Scientist: The target is a bacterial isochorismatase-like domain-containing protein.

Target sequence: MNSSLLNIDTTALLIIDIQEKLLKAQFEQEKIIKNVSILAETAKILDIPVIISEQYPQGLGFTIKEIKEKLPENTDFFEKTSFNCCLESGFTDQIHRINRKQILICGMEAHICVHQTVHSLISLGYDVHIIQDAVTSRKQSEYEYGLKRMISYGAIPNCTEMAIFELIKCAKHPQFKSIQNLVK

Starting minibinder sequence: MSPDERRRREERRRLRAVKHRFADAAMRETYLLEQVDDPNGPEARALLERIDAFFDEVDRYNALRRRV

Nothing here is measured in an assay; all structures and effects on binding are a model's predictions.

What does N62→D do in the binder's second helix?

Colleague: It is expected to hurt, so the starting design remains the running best. The binder's N62 hydrogen-bonds to the backbone of target K24, whereas the aspartate variant cannot be placed reliably on the target. Asparagine can donate a hydrogen bond and charged aspartate cannot, which may explain the loss.

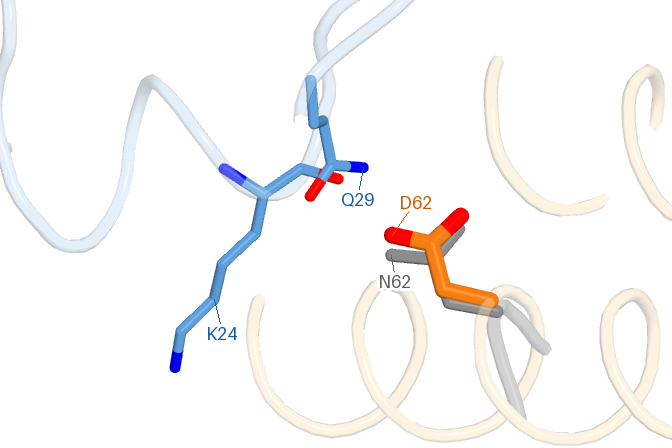
N62→D is overlaid on the earlier design's pose, with the old side chain gray, the new one orange, and target residues K24 and Q29 blue. In every panel, a dashed line is a polar contact in that particular model; the text goes by what most predictions agree on, which may be fewer bonds.

Scientist: What about E34→M, in the first helix?

Colleague: That variant ranks higher and becomes the running best. Both side chains rest against target Y56, but methionine is uncharged and probably suits the aromatic ring better than a carboxylate does. Farther along the helix, binder K19 also gains contact with target A25.

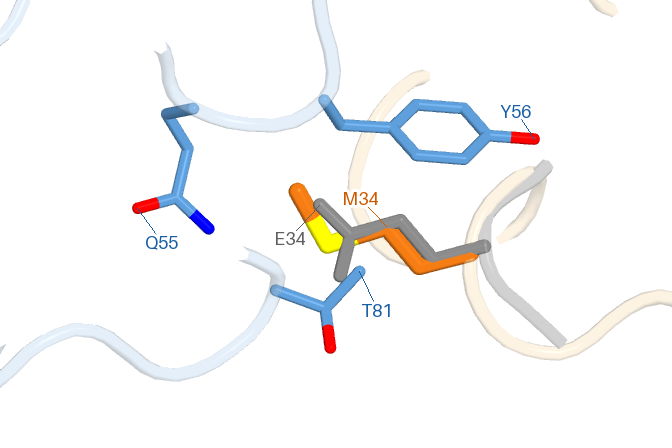
E34→M is shown with target Q55, Y56 and T81.

Scientist: And M27→W, on the same helix?

Colleague: It is predicted to be harmful, so methionine stays. Binder M27 lies against target L22, L60 and R138; tryptophan keeps the latter two but trades L22 for Q55. Binder K19 and A23 also lose target A25, and binder D24 loses its salt bridge to target K139. The rigid, bulky ring may push this stretch of helix out of position.

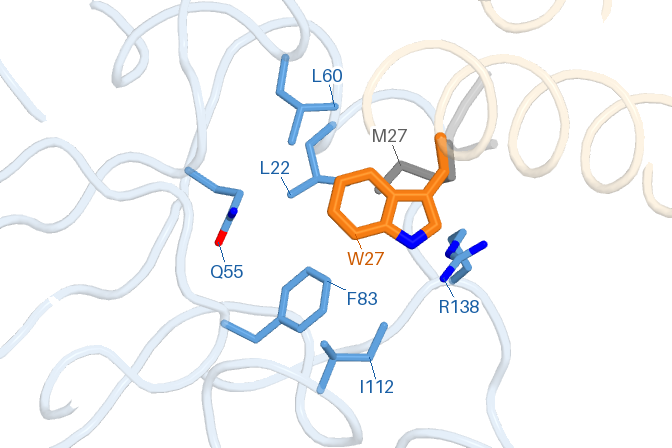
M27→W is shown among target L22, Q55, L60, F83, I112 and R138.

Scientist: How does L33→A fare in the first helix?

Colleague: It is expected to enhance affinity, and joins M34 in the running best. Alanine still touches target Y56, as leucine did. In addition, binder T30 and L48 now reach that tyrosine, and binder I51 meets target G59. A smaller side chain seems to let both helices settle closer to the target.

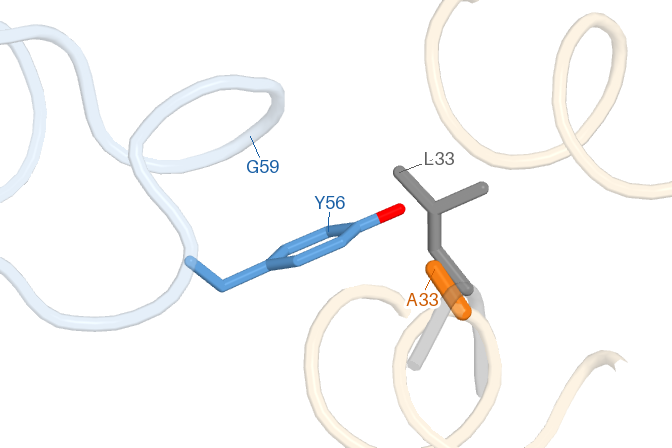
L33→A appears beside target Y56 and G59.

Scientist: What happens with F55→W in the second helix?

Colleague: The variant ranks lower and is set aside. Binder F55 sits against target K21, L22 and L60. Tryptophan keeps K21 and L22 and forms a hydrogen bond to the backbone of target G59, but gives up L60. The new bond apparently fails to make up for a poorer hydrophobic fit.

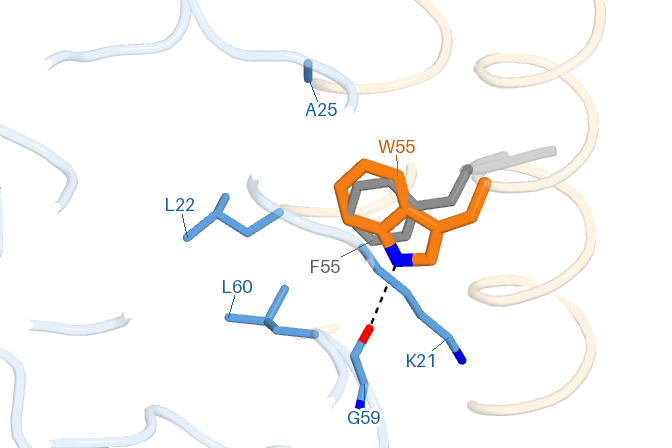
F55→W is shown with target K21, L22, A25, G59 and L60.

Scientist: Suppose F55→W comes together with A33→L?

Colleague: That pair is predicted to be very damaging, and neither is kept. Tryptophan makes the same contacts as it did alone, and leucine, like alanine, touches target Y56. Binder T30 gains target G59, but binder M27 loses target L60 and binder L48 loses Y56. The drop exceeds that for tryptophan alone, consistent with leucine crowding its neighbors away from the target.

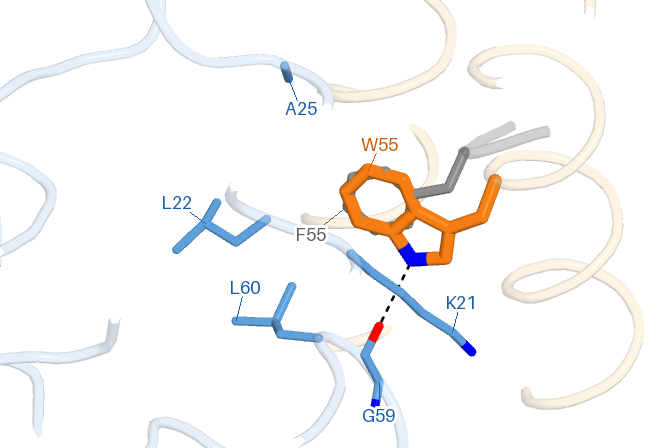
The F55→W substitution of this pair is shown with target K21, L22, A25, G59 and L60.

Scientist: What about A23→L in the first helix with F55→L in the second?

Colleague: They are expected to reduce affinity sharply, so the running best stands. Binder A23 touches target A25, and F55 covers target K21, L22 and L60, but with both leucines no dependable binding arrangement emerges. Crowding at position 23 and loss of the ring at 55 are both plausible causes, and this variant cannot separate them.

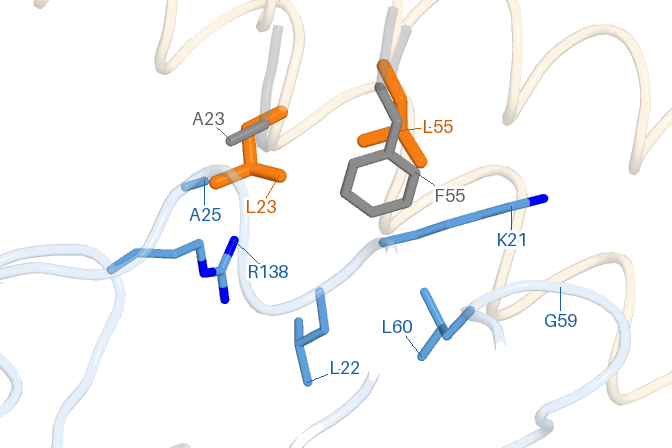
A23→L and F55→L are shown with target K21, L22, A25, G59, L60 and R138.

Scientist: How does A33→V compare?

Colleague: Valine is expected to hurt, and alanine stays. It maintains the contact with target Y56, but binder T30 and L48 lose theirs, and binder M34 loses a contact with target Q55. Even this modest, branched side chain appears too large for the close approach that alanine allows.

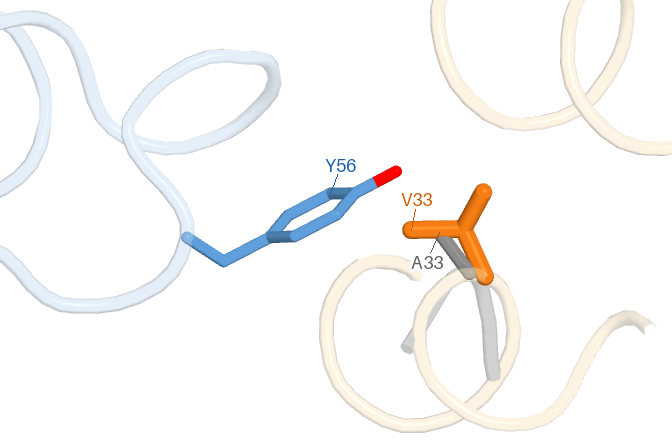
A33→V is shown next to target Y56.

Scientist: And a glutamate on each helix, A33→E with N62→E?

Colleague: That variant ranks far lower and is dropped. Binder E33 still lies against target Y56 and adds a hydrogen bond to it. However, E62 loses asparagine's bond to the target K24 backbone and finds no lasting partner. Binder M34 also loses target Q55, and binder F55 loses target L22. Earlier variants suggest both substituted positions are sensitive, so neither can take the blame alone.

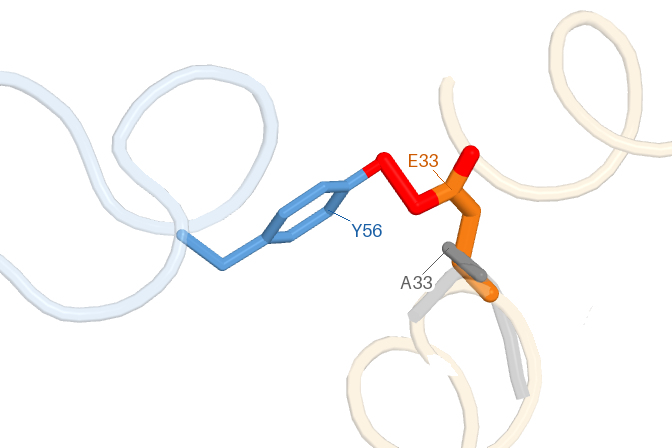
The A33→E substitution is shown with target Y56.

Scientist: What do A23→G in the first helix and D59→E in the second do together?

Colleague: They are predicted to be advantageous, and both enter the running best. The contacts don't explain why. Binder A23 rested on target A25, while glycine only grazes A25 and R138. Likewise, binder D59 rested on target K24, which glutamate just brushes. Binder M34 loses target Q55, and binder D24 ends up near target E142, another negative charge. Either substitution, or both, could be responsible for the gain.

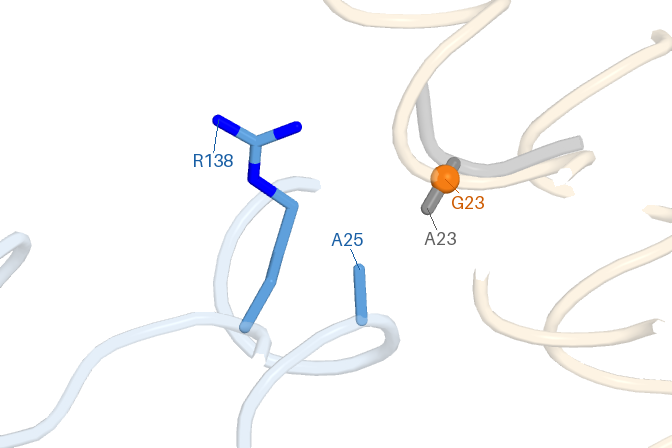
A23→G is shown near target A25 and R138.

Scientist: What is the effect of H20→D in the first helix?

Colleague: It is predicted to be tolerated, with no clear gain, so histidine stays. Either residue lies against target K139, and the variant adds a hydrogen bond from binder K19 to the backbone of target A25. An acid beside a lysine might look attractive, but no salt bridge appears between them.

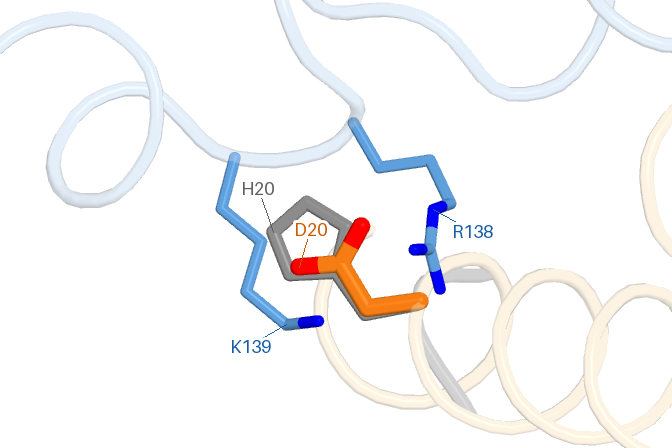
H20→D is shown with target R138 and K139.

Scientist: What does M34→E do at this stage?

Colleague: Restoring the glutamate is expected to hurt badly, so methionine remains. Binder M34 now contacts both Y56 and T81 of the target, whereas glutamate leaves Y56 and only skims T81. Binder L47 picks up Y56, and binder D24 is no longer close to target E142, but these changes evidently don't compensate. This supports the idea that the patch prefers a nonpolar side chain.

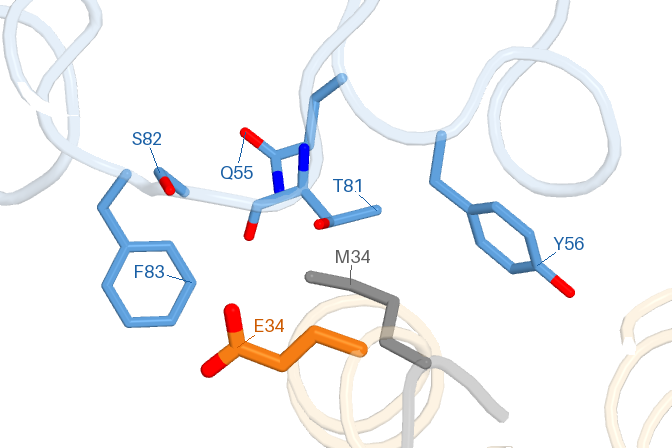
M34→E is shown among target Q55, Y56, T81, S82 and F83.

Scientist: And L48→V, in the second helix?

Colleague: It ranks about level with the running best, which keeps its leucine. Both side chains touch target Y56 and Q58, so the shorter hydrophobic residue seems able to do the same job.

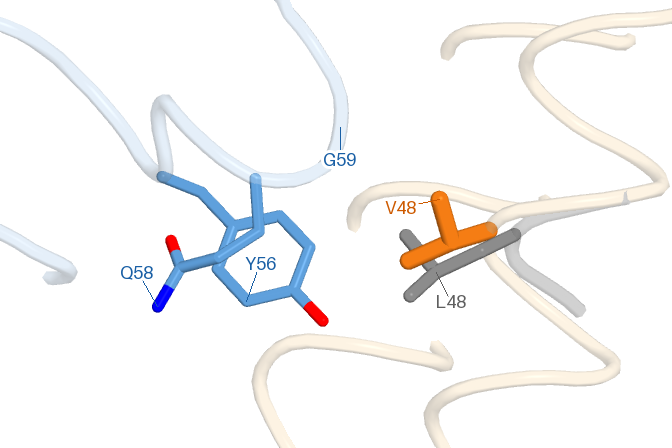
L48→V appears with target Y56, Q58 and G59.

Scientist: How about K19→W with G23→K, both in the first helix?

Colleague: The combination is predicted to be very harmful and is not carried forward. Binder W19 keeps lysine's contact with target A25 and adds Q26. Where glycine hardly reached the target, K23 presses against A25 and R138 and hydrogen-bonds to their backbone. The like-charge pairing of binder D24 with target E142 also disappears. These favorable-looking contacts don't account for the result. Shielding a lysine from water might be costly, but neither substitution is isolated here.

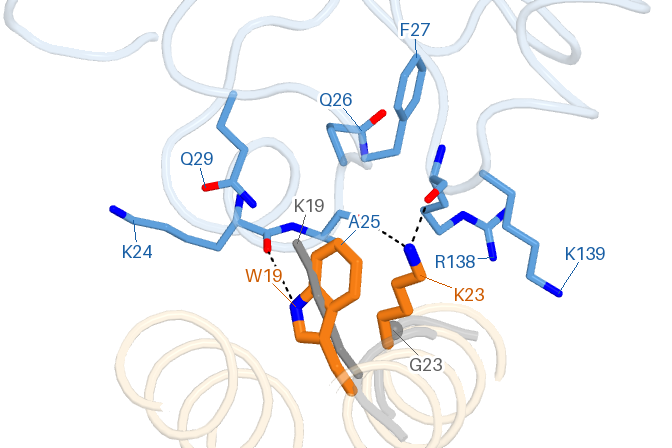
K19→W and G23→K are shown with target residues including A25, Q26 and R138.

Scientist: What comes of M27→L in the first helix?

Colleague: It is predicted to be harmless but no more helpful, so M27 is retained. Leucine holds on to target L22 and R138 while letting go of L60. Taken with the tryptophan result, this suggests that a medium-sized hydrophobic residue reaching L22 is enough.

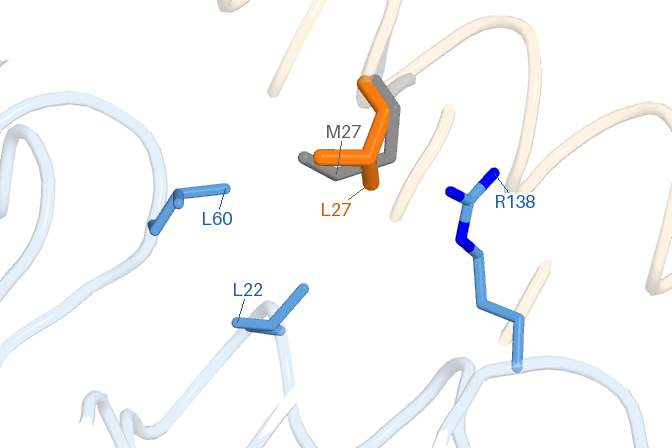
M27→L is shown with target L22, L60 and R138.

Scientist: And H20→Q?

Colleague: Predicted affinity is essentially unchanged, and histidine again stays. Glutamine leans on target K139 just as histidine and aspartate do, so this contact seems to demand little in the way of specific chemistry.

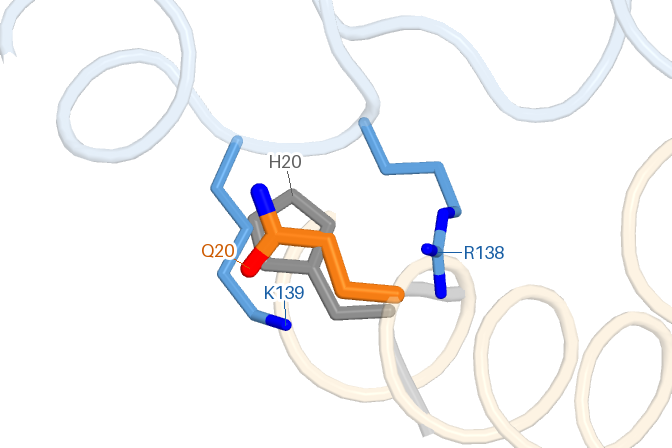
H20→Q is shown beside target R138 and K139.

Scientist: What about D4→E, near the start of the first helix?

Colleague: That variant ranks about the same and is not adopted. Neither acid makes a persistent contact with the target, and the charge is preserved, which probably explains the lack of effect.

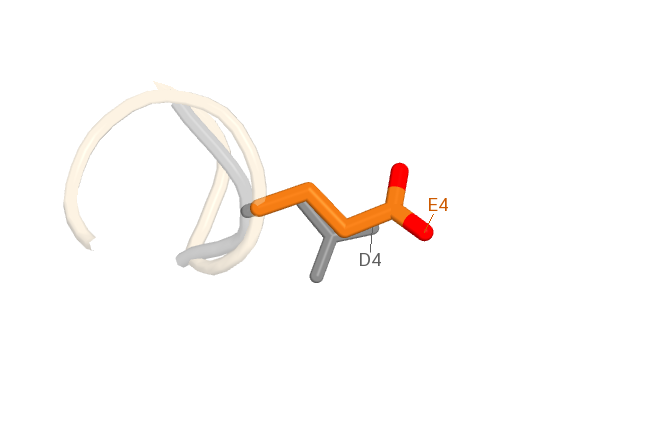
D4→E is shown with no target residue near enough to draw.

Scientist: Which design is best overall?

Colleague: The one carrying A23→G, L33→A, E34→M and D59→E. It ranks far higher than the starting design, and its interface is predicted with confidence.

Final sequence: MSPDERRRREERRRLRAVKHRFGDAAMRETYLAMQVDDPNGPEARALLERIDAFFDEVERYNALRRRV

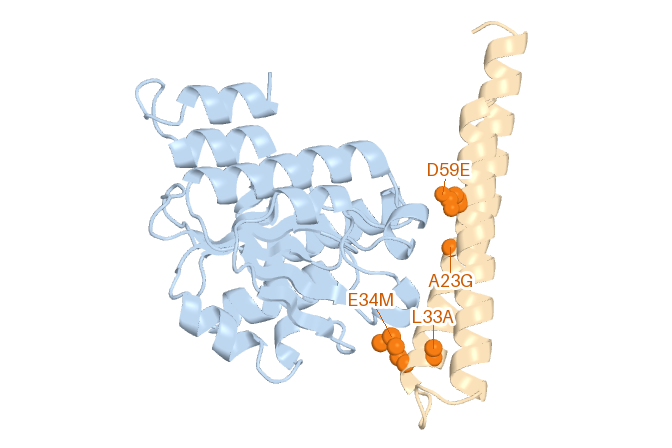
The final complex has the target in pale blue and the binder in pale orange, with side chains that differ from the start as orange spheres.

Scientist: So what does this target want from a binder?

Colleague: The predictions favor close, largely nonpolar packing around target Y56. That means a small alanine at binder position 33, which appears to make room for T30 and L48 to reach the ring, and methionine at 34, spanning target Y56 and T81. Position 48 accepts leucine or valine.

Around target L22 and L60, they favor phenylalanine at binder position 55 and methionine or leucine at 27. Asparagine is preferred at 62, where it bonds to the target K24 backbone. Binder G23 and E59 are favored as a pair, for unclear reasons, while positions 4 and 20 tolerate the substitutions tried. The modelled interface also has binder Y31 against target F83, and salt bridges from binder D24 to target R138 and K139 and from binder D52 to target K21, though no variant changes those binder residues.

The predictions argue against larger residues at 33, tryptophan at 27 or 55, and acids at 34 or 62. Large residues at 23 are suspect too, although they appear only in paired substitutions. On this surface, an extra hydrogen bond seems a poor trade for a snug hydrophobic fit.